# Tuning a nanobody against a VRR-NUC domain

The target is a VRR-NUC domain-containing protein from Acetatifactor, and the sequence used here may be just one domain of it. The site combines a helix, a neighbouring strand and a proline-rich loop toward the C-terminus. The binder is a nanobody, numbered sequentially along its chain rather than by an antibody scheme.

Target sequence: MREKEIEKYLVNRAAEMGGRALKFVSPGCTGVPDRLVILPGGKIGFLELKAPGKKLRKEQYHRIRRLWDLGCWADAADSREGVDLFLKSLSTGIPVPARAPGMLETEEEP

Starting nanobody: QVQLVEYGGGSVQAGGYLRLSCVASGSTGSFDYMGWYRQAPGKERELVASIIGPNTINYADSVKGRFTISRDNAKNTVYLQMNSLKPEDTAVYYCAAYRYSPNPRTYWGQGTQVTVSS

A model of the two together, with the target as the first chain:
């Protein structure tokens, strides 16, 4: 399964829920999540898509952390299941531990 | 080990008020997300109020204008002020906390009973 297939799944699933998954482009700011997801009720989150088994780069992880620090919903997914968990969490407002893509092995330090 | 403990539950007449608190222990940092949920018998657990970061707050429609969530990060504590209580608010109230990390998990308290009599 390729990243594009996961992207198509996200787009279709978000649409089925009455929302949108848009490509998010941030010139001059590397590592930001590449999808903006909007669900009915003004529920907005950021999602980084990875090919199966691909890990988050350190910068991508830190950007997701920064989004949470600013009060935003943000996560990553490398599977259809991960996309479904993200959408469920965003729609319900209840964090479900994601089946995150393989994470960085380096320590999380300030 | 992170533990969440809810305080402040009890019985009150309709139109009354209660203040819940949830204290997190065993954590060395603040949480990204803290929230209050409730579950009445035979029903699914539902979100009541949540707070992300410093001030991103969300309320269930059924409690808007009556309930107020707040947090004290220095004490790792989240509060729920519940005013104008209705019998429909009767439930076990749970707090939850979440931190995005390489091994993310959601922590849940054991719950506190709130009973609102007519």

On the target, the helix presents Y61, I64, R65, W68 and D69, followed by G71 and W73, while the loop contributes G93, I94 and P95. The nanobody meets this surface with all three CDRs and with framework residues Y37 and W108. Every structure and every change in binding described here is a computational prediction, unconfirmed by measurement. Each trial makes its substitutions on the running best, initially the starting nanobody.

## Trial 1: Y33→P, R99→S, Y100→G

Binder Y33, in CDR1, packs on target W73 and P95 and hydrogen-bonds to the G93 backbone. In CDR3, binder R99 sits near the like charge of target R65, and Y100 lies against target Y61, I64 and W68. In this variant, the predicted hold on the target is far weaker.

No reliable pose emerges. Losing two aromatic rings probably outweighs any relief from charge repulsion, though the three effects cannot be separated.

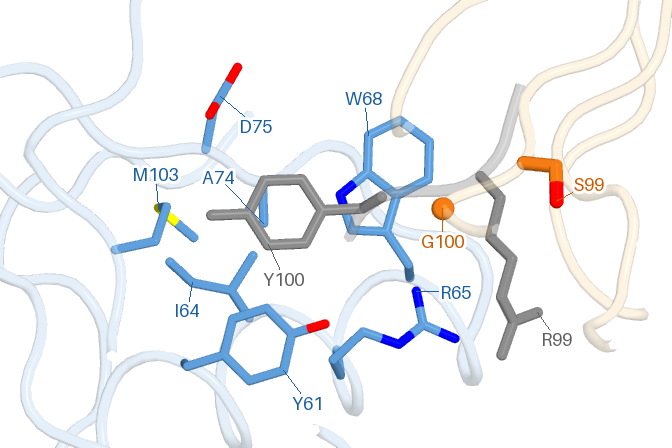
Y100→G and R99→S, laid onto the earlier pose near target Y61, I64, R65 and W68, with old side chains gray, new ones orange and target residues blue. These views use one predicted model apiece and draw its polar contacts as dashes; the text goes by what most predictions agree on, which may be fewer bonds.

## Trial 2: P54→R, T56→G, Y98→F

In CDR2, P54 grazes target D69, L70 and G71, while T56 packs on G71 and hydrogen-bonds to its backbone. CDR3's Y98 rests on target W68 and P95. Together, the substitutions are predicted to be roughly neutral for binding, and they are not kept.

Binder R54 only brushes target D69, and G56 makes no steady contact. F98 keeps the tyrosine's partners and adds target P97, while binder Y100 gains a hydrogen bond to target D75 and P102 reaches target L104. Gains in CDR3 may be offsetting the loss in CDR2.

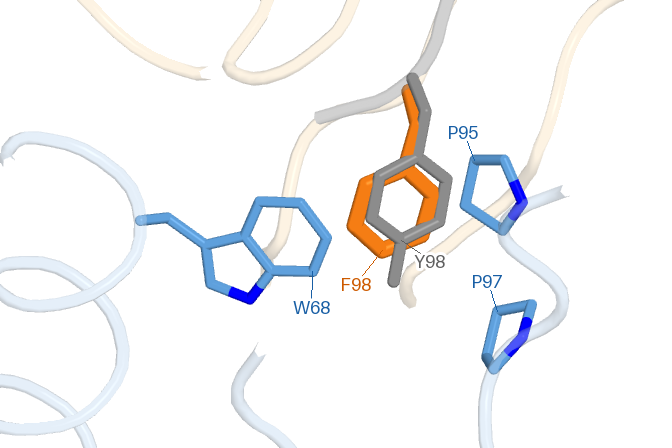
Y98→F beside target W68, P95 and P97.

## Trial 3: D32→E, Y33→E, S101→R

Binder D32 forms a salt bridge with target R65 and packs on W68, but lies close to the acidic D69. Y33 covers target W73 and P95, and S101 hardly reaches target Y61 and M103. The variant is predicted to be much less able to bind.

It cannot be placed with confidence. A carboxylate at position 33 seems poorly suited to a tryptophan and proline surface, although either other substitution could contribute.

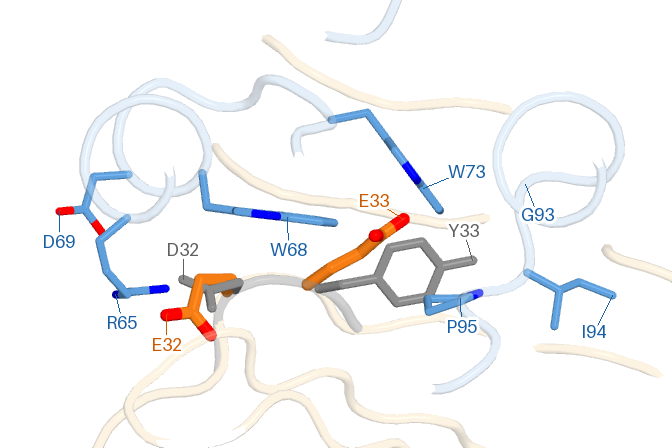
Y33→E and D32→E, laid onto the earlier pose near target R65, W68, D69, W73 and P95.

## Trial 4: T56→Q

Binder T56 both packs on target G71 and hydrogen-bonds to its backbone. T56→Q makes for an essentially unchanged binder in the prediction, so threonine stays.

Glutamine keeps the packing without the hydrogen bond, and binder Y98 picks up target P97. That bond appears dispensable, perhaps because water can replace it at the edge of the site.

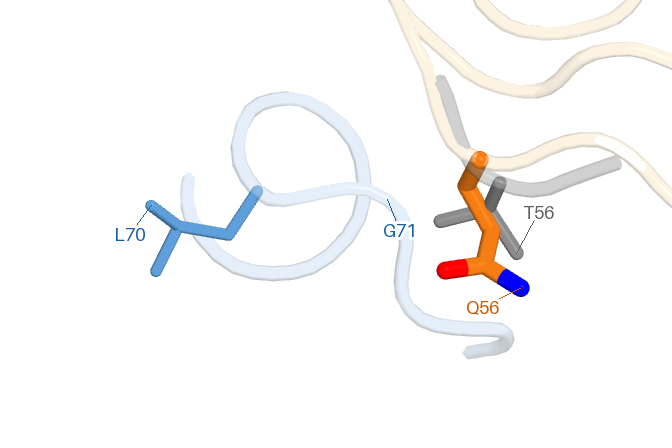
T56→Q next to target L70 and G71.

## Trial 5: Y100→E, S101→N, R105→L

Binder Y100 packs along the target helix, with its backbone hydrogen-bonded to R65. S101 is only lightly engaged, and R105 just brushes target P97. Introduce these three substitutions and what you get is a steep decline in predicted binding.

The model settles on no dependable pose. My main suspect is glutamate at 100, which offers charge where target I64 and W68 had a ring to pack against, but it is not tested alone.

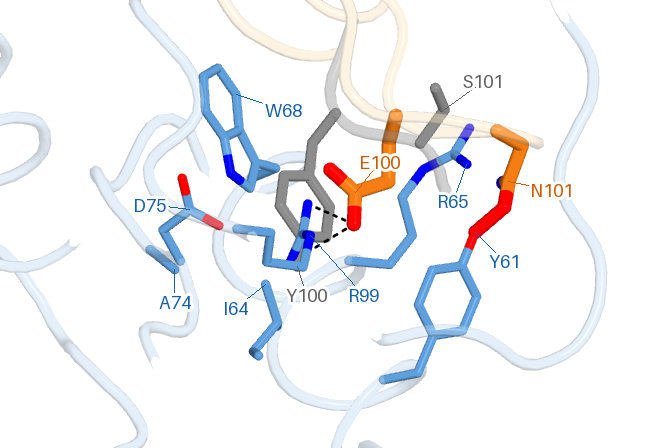
Y100→E and S101→N near target Y61, I64, R65, W68 and D75.

## Trial 6: S101→P

Binder S101 makes only glancing contact with target Y61 and M103. The proline variant is expected to associate far less readily than the running best.

There is no convincing pose, and the serine's sparse contacts don't explain why. Proline removes a backbone NH and restricts the chain's geometry, so it may distort CDR3 right beside Y100.

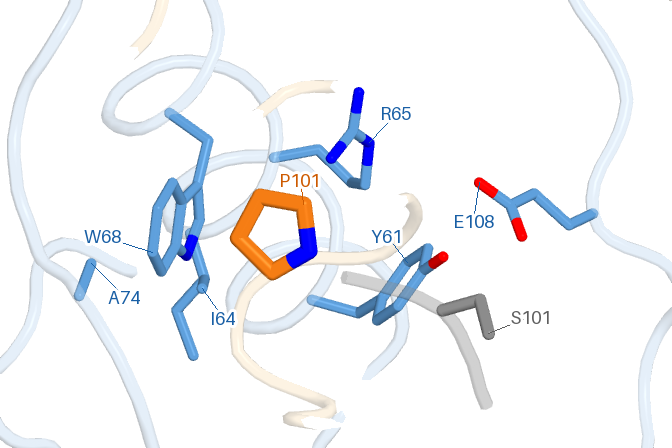
S101→P, laid onto the earlier pose near target Y61, I64, R65 and W68.

## Trial 7: Y98→W

Binder Y98 packs against target W68 and P95. With tryptophan here, the modelled hold on the target is weaker.

The indole touches the same residues, and binder Y100 even gains a hydrogen bond to target D75, so the contacts don't account for the drop. The larger ring may simply fit less comfortably.

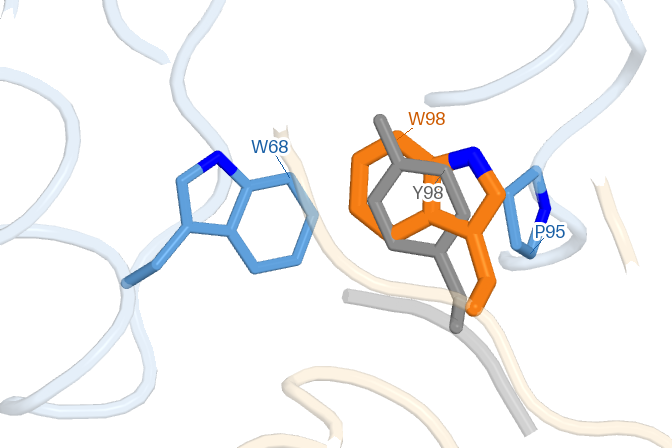
Y98→W against target W68 and P95.

## Trial 8: Y100→L, P102→V, R105→F

All three sit in CDR3: Y100 on the target helix, P102 on target Y61 and M103, and R105 marginally near target P97. This combination is predicted to be severely detrimental to binding.

The pose becomes uncertain. Leucine is hydrophobic but lacks tyrosine's flat face and hydroxyl, which may matter here, though the other two substitutions confound the comparison.

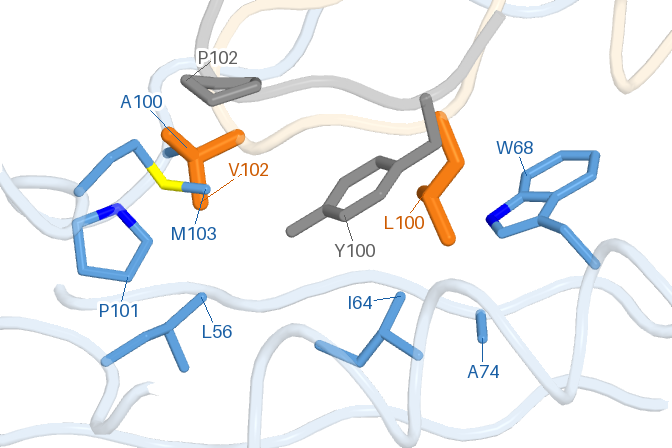
Y100→L and P102→V, laid onto the earlier pose near target L56, I64, W68 and M103.

## Trial 9: P102→K

Binder P102 packs on target Y61 and M103. The lysine variant is predicted to be far better able to bind, and it becomes the running best.

K102 hydrogen-bonds through its backbone to target Y61 and R99 and packs on L104. Binder Y100 gains hydrogen bonds to target D75 and R99, and Y98 reaches target P97. The binder's own R99 no longer sits close to target R65. Lysine shows no salt bridge, so I suspect the benefit comes largely from removing proline, which frees the backbone and lets CDR3 settle.

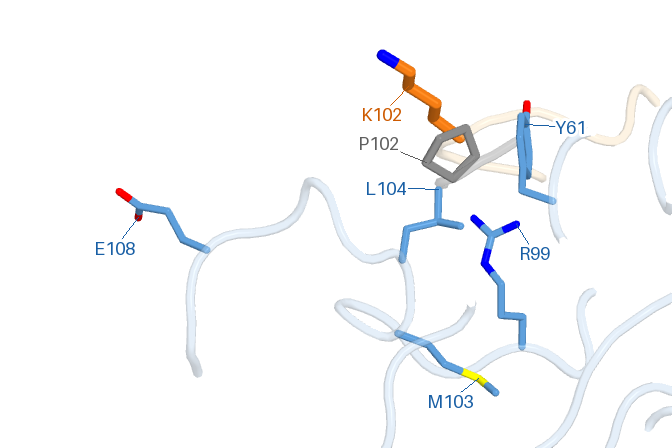
P102→K among target Y61, R99, M103 and L104.

## Trial 10: Y33→Q, G53→S, Y98→M

Binder Y33 lies on target W73 and P95, and Y98 on target W68, P95 and P97. G53, in CDR2, skims target W68 and G71. These substitutions make for a much worse binder, by prediction.

No trustworthy pose is found. Both rings flanking target P95 are gone, and prolines pack well against aromatic faces, so this is a plausible cause. Serine could also crowd position 53.

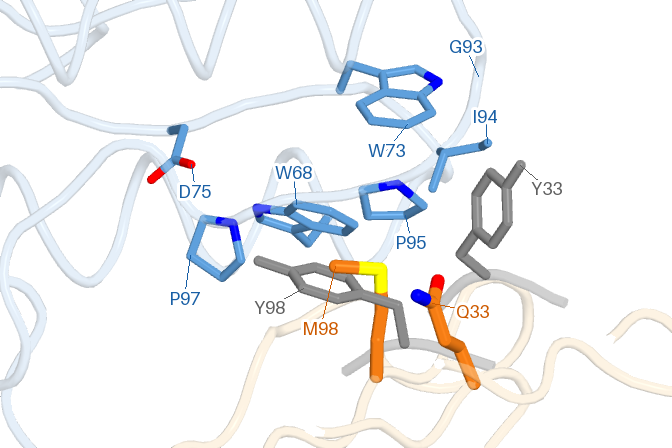
Y98→M and Y33→Q around target W68, W73, P95 and P97.

## Trial 11: D32→E, P54→Q, R105→K

Binder D32 pairs with target R65, beside W68 and D69. P54 and R105 make only faint contact with target D69 and P97, respectively. Make these substitutions and predicted binding declines.

Each new residue reproduces the old contacts, including the uncomfortable proximity of binder E32 to target D69. Binder T56 loses its hydrogen bond to target G71, but that loss was tolerated in trial 4, so the contacts give no clear explanation.

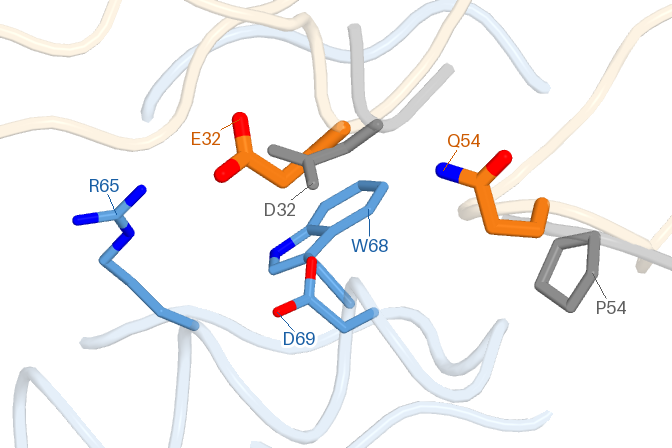
D32→E and P54→Q near target R65, W68 and D69.

## Trial 12: Y100→D

In the running best, binder Y100 packs on target Y61, I64, R65, W68 and D75, and hydrogen-bonds to R65, D75 and R99. The aspartate variant is computed to associate much less readily.

It has no well-defined pose. This single substitution shows how much the prediction depends on position 100. Aspartate would give up the ring's packing and bring a negative charge toward target D75. Lost packing would also fit the earlier variants carrying glycine, glutamate or leucine here.

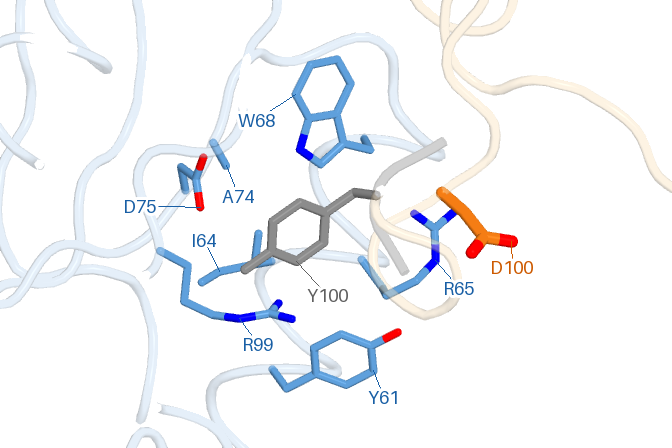
Y100→D, laid onto the earlier pose near target Y61, I64, W68, D75 and R99.

## Trial 13: I52→Y

Binder I52, in CDR2, nestles against target W68, G71 and W73. In the I52→Y variant, the predicted grip on the target is weaker.

Tyrosine keeps target G71 and W73 but loses W68, and binder T56 comes away from G71 altogether. A new salt bridge between binder K102 and target E107 does not make up the difference. The ring is probably too bulky for this niche and displaces CDR2.

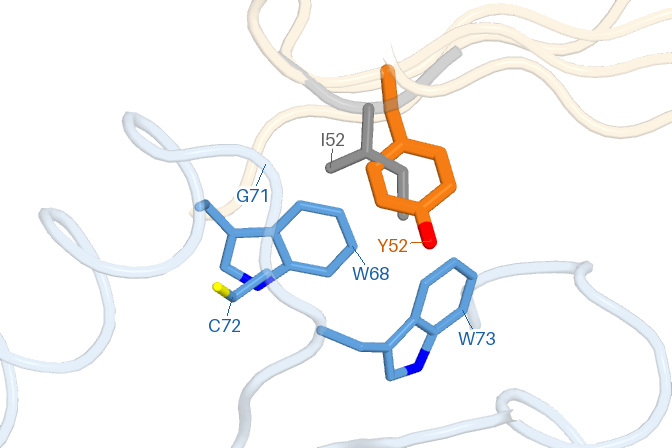
I52→Y beside target W68, G71 and W73.

## Trial 14: T56→V, Y98→W, S101→M

Binder T56 contacts target G71, Y98 lies on target W68, P95 and P97, and the S101 backbone now hydrogen-bonds to target R99. Applied together, the substitutions are predicted to be highly detrimental.

The complex cannot be modelled confidently. Tryptophan at 98 was already unfavorable alone, and methionine may disturb the CDR3 turn, but the blame cannot be apportioned.

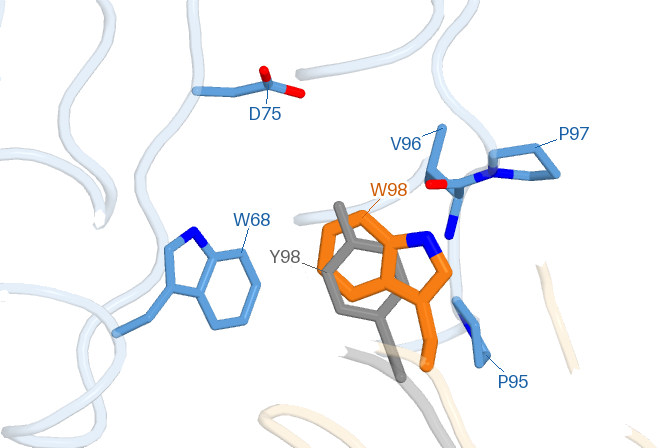
Y98→W near target W68, P95, V96 and P97.

## Trial 15: D32→Q, Y33→F, Y98→F

Binder D32 bridges to target R65 while sitting close to D69. Y33 and Y98 flank target P95, with Y33 hydrogen-bonded to the target G93 backbone. The variant is predicted to be better able to bind, and it takes over as the running best.

Q32 gives up the salt bridge but hydrogen-bonds to target D69 and the R65 backbone, still packing on W68. F33 loses the G93 bond and adds target W68 to its packing, while F98 keeps the same partners. Turning a repulsion into a hydrogen bond and extending the ring contacts could both help, but no substitution is isolated.

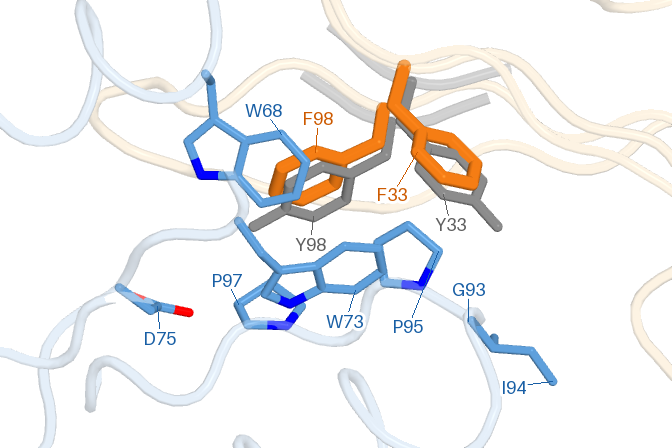
Y33→F and Y98→F around target W68, W73, P95 and P97.

## Trial 16: G53→Q, T56→I, R105→D

Binder G53 grazes target W68, D69 and G71, T56 packs and hydrogen-bonds at G71, and R105 lightly touches target P97. Against the target, this set makes for a far worse predicted binder.

Q53 forms a backbone-to-backbone hydrogen bond with target G71, but I56 hardly touches that residue and D105 remains peripheral. Binder I52 loses target W68, a contact also lost in trial 13. A side chain at 53 may shift CDR2, though the other substitutions could share the cost.

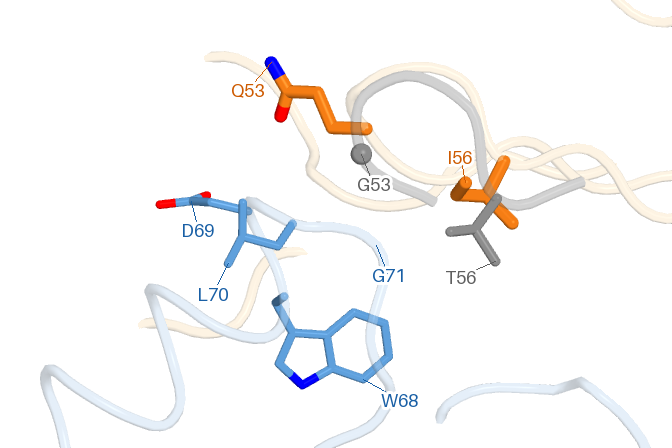
G53→Q and T56→I near target W68, D69, L70 and G71.

## What this target wants from a binder

The best design overall is that of trial 15, carrying D32→Q, Y33→F, Y98→F and P102→K. It has a confidently modelled interface and is predicted to bind far better than the starting nanobody.

Final nanobody: QVQLVEYGGGSVQAGGYLRLSCVASGSTGSFQFMGWYRQAPGKERELVASIIGPNTINYADSVKGRFTISRDNAKNTVYLQMNSLKPEDTAVYYCAAFRYSKNPRTYWGQGTQVTVSS

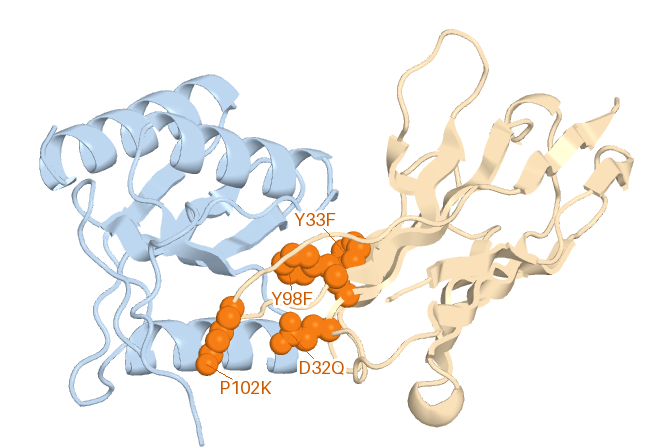
The final complex, with the target pale blue, the binder pale orange and side chains that differ from the start as orange spheres.

The predictions favor a binder that surrounds target W68 and the P95 loop with well-fitted nonpolar side chains. Binder positions 33 and 98 suit six-membered aromatic rings, with no apparent need for hydroxyls, and position 52 prefers isoleucine to tyrosine. Position 100 favors tyrosine, packed along the target helix and hydrogen-bonded to target D75 and R99. Framework Y37 and W108 cover target I94 and were never varied.

In CDR3, the models favor serine at 101 and lysine at 102, probably for the backbone hydrogen bonds they allow. At 32, a neutral amide appears compatible with both target R65 and D69, though it was tested only in combination. The hydrogen bond from binder T56 seems optional.

The predictions argue against proline at 101 or 102, extra bulk at 52 or 98, and replacing the ring at 100, notably with an acid. More tentatively, since the evidence comes from combined substitutions, they also disfavor a non-aromatic residue at 33 and any side chain at 53.